Interviewer: What chemical problem does this site pose for a binder?

Designer: It mixes exposed hydrophobic side chains, mostly on helices, with acidic ones, mostly in loops. A binder has to cover the former without stripping water from charges that then lack a partner. The target is a carrier domain-containing protein from Bacillales, possibly just one domain of it, and the binder is a nanobody. Both the structures and the binding outcomes are predictions from modelled complexes, not measurements.

Interviewer: The target sequence is: MTTNMLIEEIKGALEEVLNTKEERPIGLETSLFEELHLDSTSVLELLMTLEDRIDGLEIDPDELEPEVFSTVGSLAEYIERQLVAV

The starting nanobody is: EVQLVESGGGLVQPGGSLTLSCAASGSLSGPILEAWYRQAPGKKRELVAGILLMRMLEYMDSVKGRFTISRDNAKNSVYLQMNSLRAEDTAVYYCAALLKPGSKRYQWYWGQGTLVTVSS

In silico complex, binder last:
Amino acid sequence: MTTNMLIEEIKGALEEVLNTKEERPIGLETSLFEELHLDSTSVLELLMTLEDRIDGLEIDPDELEPEVFSTVGSLAEYIERQLVAV
Amino acid sequence: EVQLVESGGGLVQPGGSLTLSCAASGSLSGPILEAWYRQAPGKKRELVAGILLMRMLEYMDSVKGRFTISRDNAKNSVYLQMNSLRAEDTAVYYCAALLKPGSKRYQWYWGQGTLVTVSS
Repeated sequence: MTTNMLIEEIKGALEEVLNTKEERPIGLETSLFEELHLDSTSVLELLMTLEDRIDGLEIDPDELEPEVFSTVGSLAEYIERQLVAV
Repeated sequence: EVQLVESGGGLVQPGGSLTLSCAASGSLSGPILEAWYRQAPGKKRELVAGILLMRMLEYMDSVKGRFTISRDNAKNSVYLQMNSLRAEDTAVYYCAALLKPGSKRYQWYWGQGTLVTVSS
């Protein structure tokens, strides 16, 4: 999966979890907590949605550092590393 | 296997304070959520306070400013400090942790509960 395809999957998962179409563009620097206002329920739904959408993704809770969820970009970098590390 | 054991419940007067403790046995590394839930008779179990991904603290509206959740990593324990208690806080309080032991596997672990009664 290319990085651009991954970013589009993350955007799609976010739109699904937020149950609405975002009125503002979502980019690599979009903050998940400060701009999109995700709460604990939304984060849990996001993780489940990403594992459903992205074949081969296995999210490791021990590797979920707080900064992974800083932005869309940091989440994409984490997921990309998980997909490459077989 | 993780086991959670709550303690610290009891009878307290309105305006009083209690500290609930939740000791984890086994490996509780990298939890997605560590939380306190409560259930009053005839009501649904509700999230009282939680620590999401060790970063985001959440509180239900009615306890904000009165309750504080915290974690002691060295003791593998989670605490709920409850101040300015009200009769409406009377419930069985449950410690909970959400872990991800494998691919697409999300596992809740629950304690047995500790009763908090707020009454004159």

Numbering runs sequentially along each chain, without an antibody scheme. How does Pro31Leu + Arg55Lys, in the binding loops CDR1 and CDR2, compare with the start?

Designer: It is predicted to improve binding and becomes the best design so far. The start has no reliable placement on the target, whereas here Lys55 forms a salt bridge with target Glu65 and rests against Pro66. Leu31 only grazes target Pro61 and Asp62. The changes arrive together, so neither takes the credit alone.

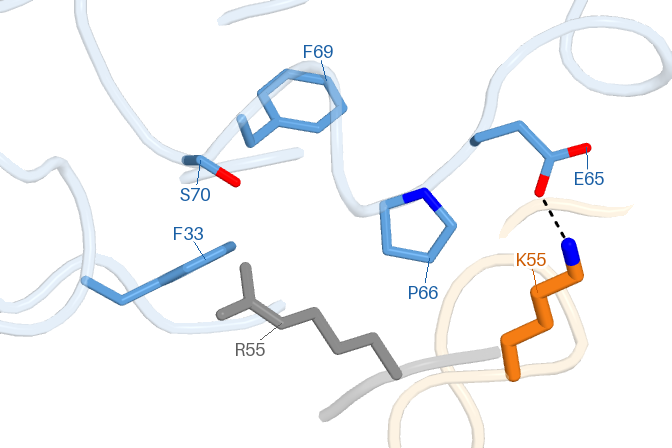
Arg55Lys, with the old side chain gray, the new one orange, and target residues including Glu65 and Pro66 blue. Dashes in these pictures mark polar contacts in a single prediction; some don't hold up in repeat predictions, and the text doesn't count them.

Interviewer: What about adding Leu53Ile + Lys100Val, in CDR2 and CDR3?

Designer: That candidate scores far below the best design so far and is dropped. Leu53 lies against target Leu64, Pro66 and Phe69. Lys100 pairs with target Glu51, hydrogen-bonds to the Ile59 backbone and touches Pro61. With both replaced, no dependable binding arrangement remains. Valine cannot make lysine's polar contacts, and isoleucine's branching may fit poorly, but their effects cannot be separated.

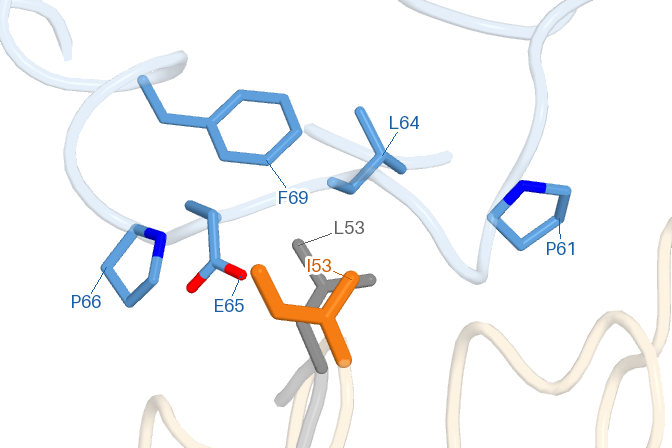
Leu53Ile beside target Leu64, Pro66 and Phe69.

Interviewer: And Ser103Val, in CDR3?

Designer: Predicted binding is about unchanged, so serine stays. Either side chain touches target Glu58. Nearby, target Glu51 gains a hydrogen bond from the binder's Lys104 backbone and loses that from Tyr106, possibly an even trade.

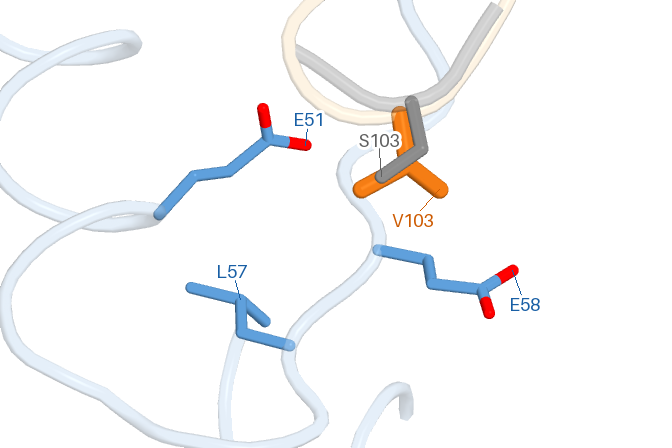
Ser103Val with target Glu51, Leu57 and Glu58.

Interviewer: How does Met54Gly + Ser103Val fare?

Designer: It scores about level and is not kept. Position 54, in CDR2, makes no lasting target contact as methionine or glycine, which suggests that methionine contributes little. Val103 again lies against target Glu58.

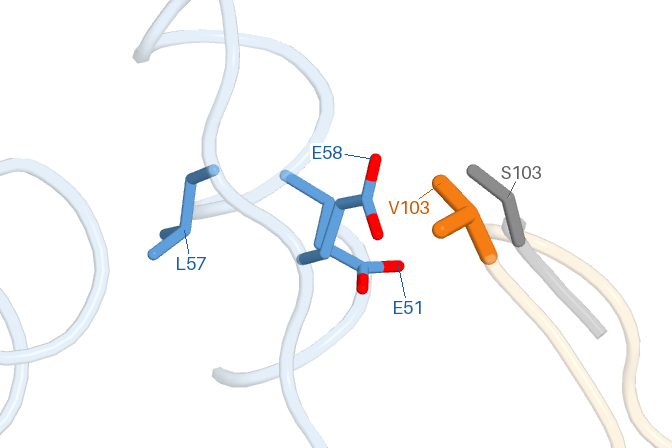
Ser103Val from the paired candidate, near target Glu51, Leu57 and Glu58.

Interviewer: What does Lys104Arg do in CDR3?

Designer: The modelled interaction stays about as strong, and lysine remains. Lysine leans on target Glu51. Arginine does too, while adding a hydrogen bond to that residue's backbone and a salt bridge with target Asp52. These extra contacts bring no evident gain, perhaps because water competes for them.

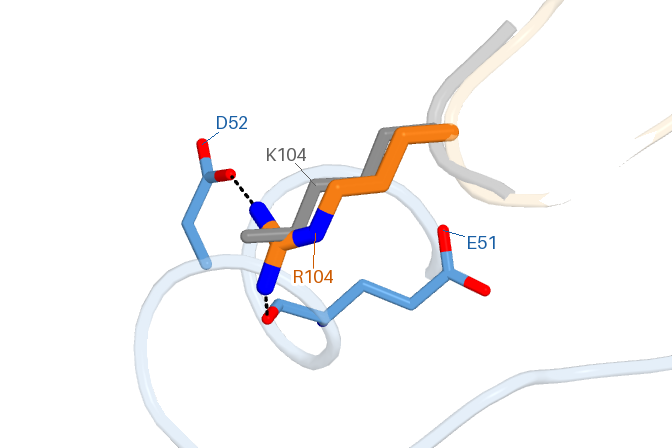
Lys104Arg beside target Glu51 and Asp52.

Interviewer: And Leu98Phe, in the same loop?

Designer: The modelled interaction gets much stronger, making this the best design so far. Leucine touches target Leu44, while phenylalanine reaches Met48 as well. The binder's Ile32 also settles against target Leu44 and Leu47, and its Leu33 against Leu44, although binder Leu52, Lys104 and Tyr106 give up some packing. The larger ring probably helps cover this hydrophobic helix face more completely.

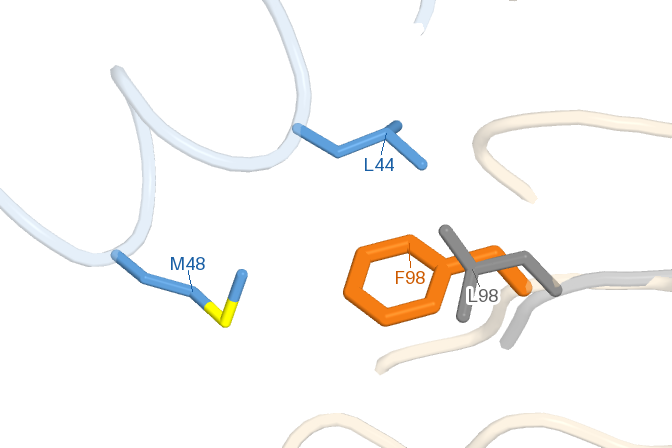
Leu98Phe with target Leu44 and Met48.

Interviewer: What happens with Leu52Lys, in CDR2?

Designer: It is predicted to impair binding severely and is discarded. Leucine sits against target Val43, and with lysine the nanobody can no longer be placed reliably. A likely reason is the cost of pressing a charge against a nonpolar side chain.

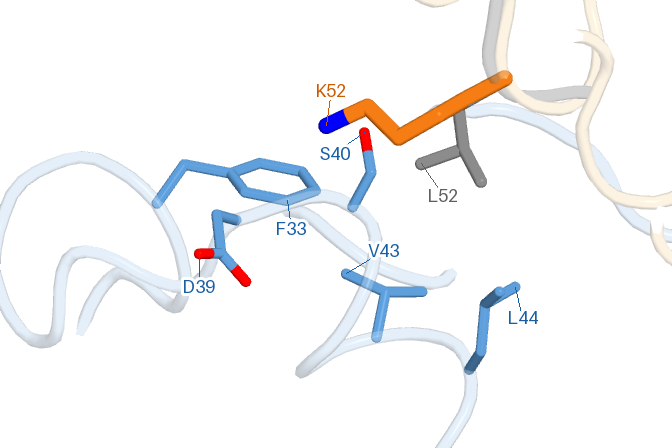
Leu52Lys near target Ser40, Val43 and Leu44.

Interviewer: How about Lys100Phe?

Designer: It scores below the best design so far, so lysine stays. The ring contacts target Met48, Ile59 and Pro61, but forfeits the Glu51 salt bridge and the Ile59 backbone hydrogen bond. Binder Ser29 and Gly30 also lose their hydrogen bonds to target Asp62. Added hydrophobic contact apparently cannot replace lysine's polar partnerships here.

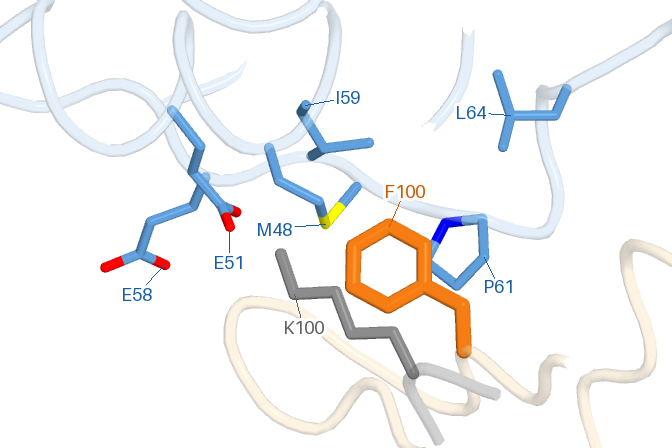
Lys100Phe among target Met48, Glu51, Ile59 and Pro61.

Interviewer: What about reversing a charge with Lys55Glu?

Designer: Predicted binding hardly moves, and the change is not adopted. The salt bridge to target Glu65 disappears, and glutamate sits near the similarly charged Glu67, while contact with Pro66 persists. The salt bridge therefore seems dispensable in this design.

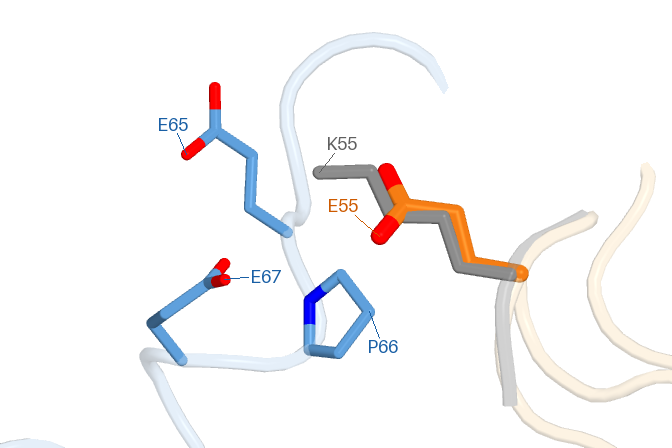
Lys55Glu with target Glu65, Pro66 and Glu67.

Interviewer: And Leu53Phe + Ser103Pro?

Designer: The pair scores roughly even with the best design so far and is left behind. Phe53 keeps leucine's contacts with target Leu64, Pro66 and Phe69 and extends to Val43 and Leu47. Ser103 has no stable partner in the current design, while proline brushes target Glu58, which also gains a salt bridge from binder Lys100. There seems to be room for a ring at 53, with no benefit in this pairing.

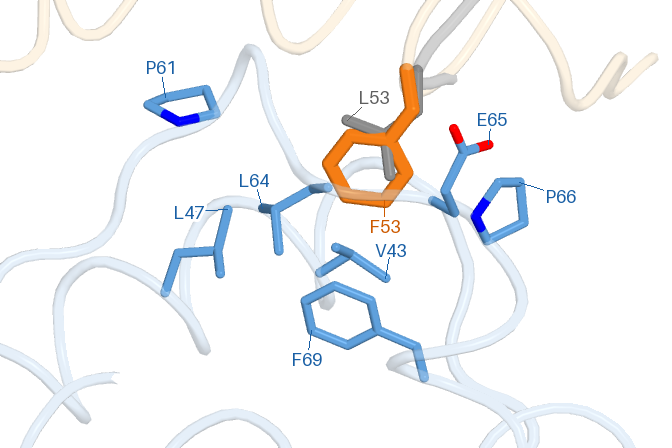
Leu53Phe among target Val43, Leu47, Leu64, Pro66 and Phe69.

Interviewer: What comes of Glu58Gln + Lys100His, which includes the binder's own Glu58 in CDR2?

Designer: The modelled interaction gets much weaker, and neither change is kept. Glutamine preserves glutamate's packing against target Asp39 and Ser40 and its hydrogen bonds to Ser40, while removing a negative charge near Asp39. Histidine still bonds to the target's Ile59 backbone, but offers Glu51 a hydrogen bond in place of a salt bridge. The CDR1 bonds to target Asp62 vanish too. Losing the charge at 100 is a plausible cause, consistent with the valine and phenylalanine candidates, though glutamine may share the blame.

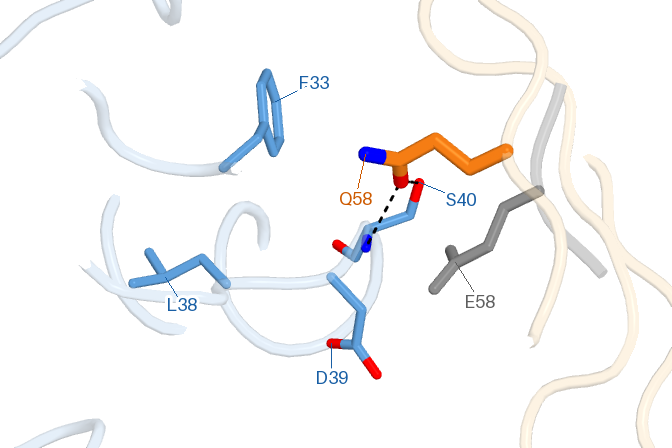
Binder Glu58Gln beside target Asp39 and Ser40.

Interviewer: How does Met56Phe, also in CDR2, compare?

Designer: It makes little difference to predicted binding, so methionine stays. Both side chains nestle against target Phe33 and Pro66, suggesting that either hydrophobic shape serves. Binder Lys55 switches its salt bridge from target Glu65 to Glu67.

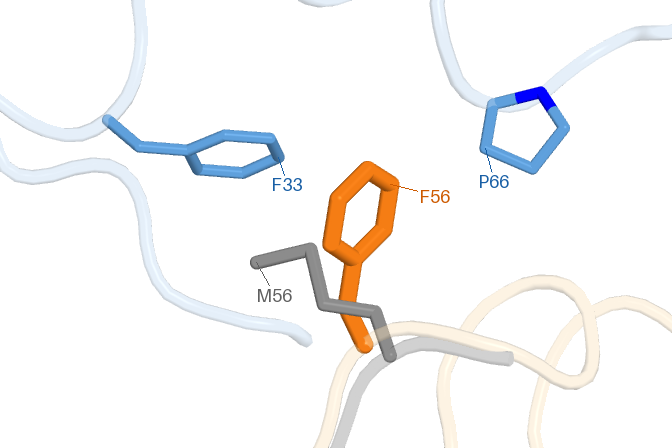
Met56Phe with target Phe33 and Pro66.

Interviewer: And Trp108Phe, in CDR3?

Designer: It scores about the same, and tryptophan is retained. Phenylalanine keeps the contact with target Leu44 and adds Met48. Among other shifts, however, binder Phe98 lets go of target Met48 and binder Leu33 of target Leu44. The packing looks redistributed more than increased.

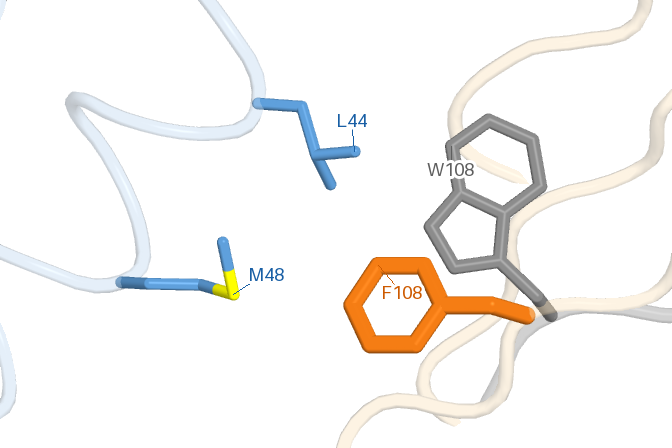
Trp108Phe near target Leu44 and Met48.

Interviewer: What does Ser103Thr do?

Designer: The modelled interaction holds steady, and serine stays. Neither residue engages the target consistently, which fits the tolerance seen at this position.

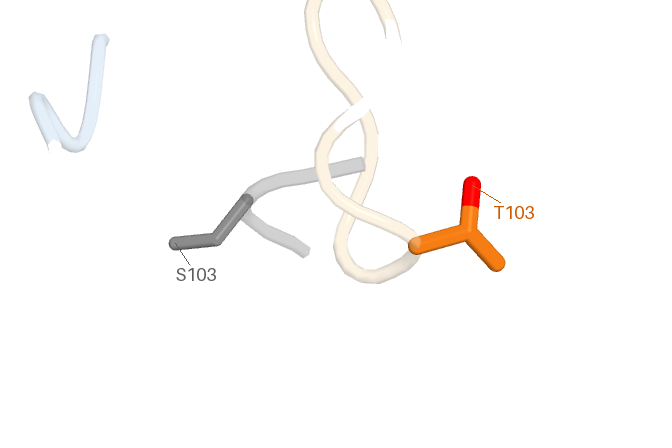
Ser103Thr, with the old binder laid onto the new pose and no target residue close enough to draw.

Interviewer: How about Met54Arg?

Designer: It is predicted to improve binding and is carried forward. Methionine has no persistent contact, and arginine only skims target Asp62, so direct contacts do not explain the gain well. Longer-range attraction to the acidic surface is possible, and would fit the lack of effect in the candidate carrying uncharged glycine.

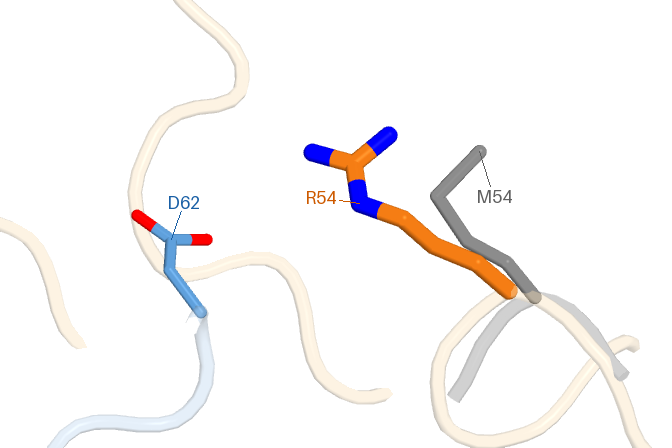
Met54Arg near target Asp62.

Interviewer: And Phe98Val?

Designer: That is predicted to impair binding, so phenylalanine remains. Valine touches target Leu44 but falls short of Met48. Binder Ile32 and Tyr106 lose contact with target Leu47, and binder Leu33 with target Leu44. Like leucine, valine seems too small to support the surrounding packing.

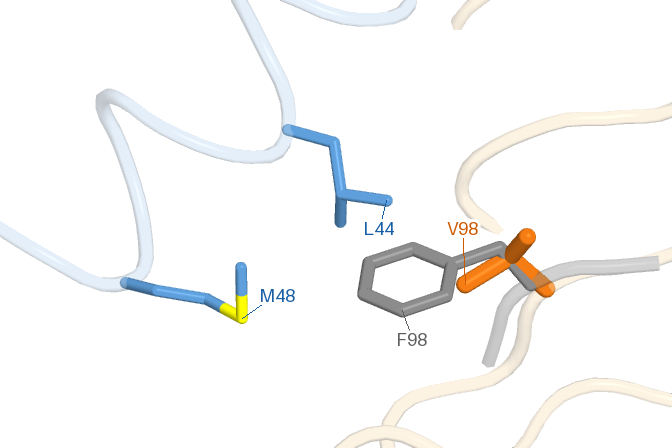
Phe98Val with target Leu44 and Met48.

Interviewer: Which design ranks highest overall?

Designer: The one carrying Pro31Leu + Met54Arg + Arg55Lys + Leu98Phe. It scores far above the start, and its interface is predicted with moderate confidence. Its sequence is: EVQLVESGGGLVQPGGSLTLSCAASGSLSGLILEAWYRQAPGKKRELVAGILLRKMLEYMDSVKGRFTISRDNAKNSVYLQMNSLRAEDTAVYYCAAFLKPGSKRYQWYWGQGTLVTVSS

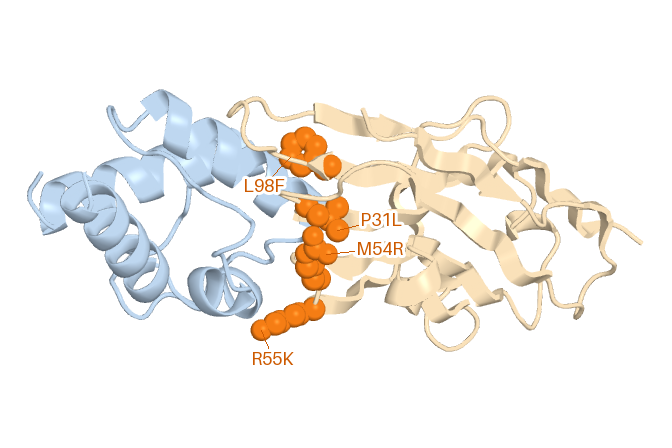
The final complex, with the target pale blue, the binder pale orange, and side chains that differ from the start as orange spheres.

Interviewer: So what does this target want from a binder?

Designer: The predictions favor hydrophobic cover for target Leu44, Leu47 and Met48, with an aromatic ring at binder position 98 supported by Ile32, Leu33, Tyr106 and Trp108. CDR2 extends that cover with nonpolar residues at 52, 53 and 56, facing target Val43 and the patch around Pro66.

Around this core, they favor Lys100, which reaches target Glu51 and the Ile59 backbone, and arginine at 54, for less certain reasons. Binder Ser29 and Gly30 hydrogen-bond to target Asp62, and binder Glu58 to target Ser40, though no candidate isolates their worth. Binder positions 103 and 104 tolerate the substitutions tried, and 55 accepts either lysine or glutamate.

The changes to avoid are putting lysine at 52, shrinking the side chain at 98 and giving up the positive charge at 100.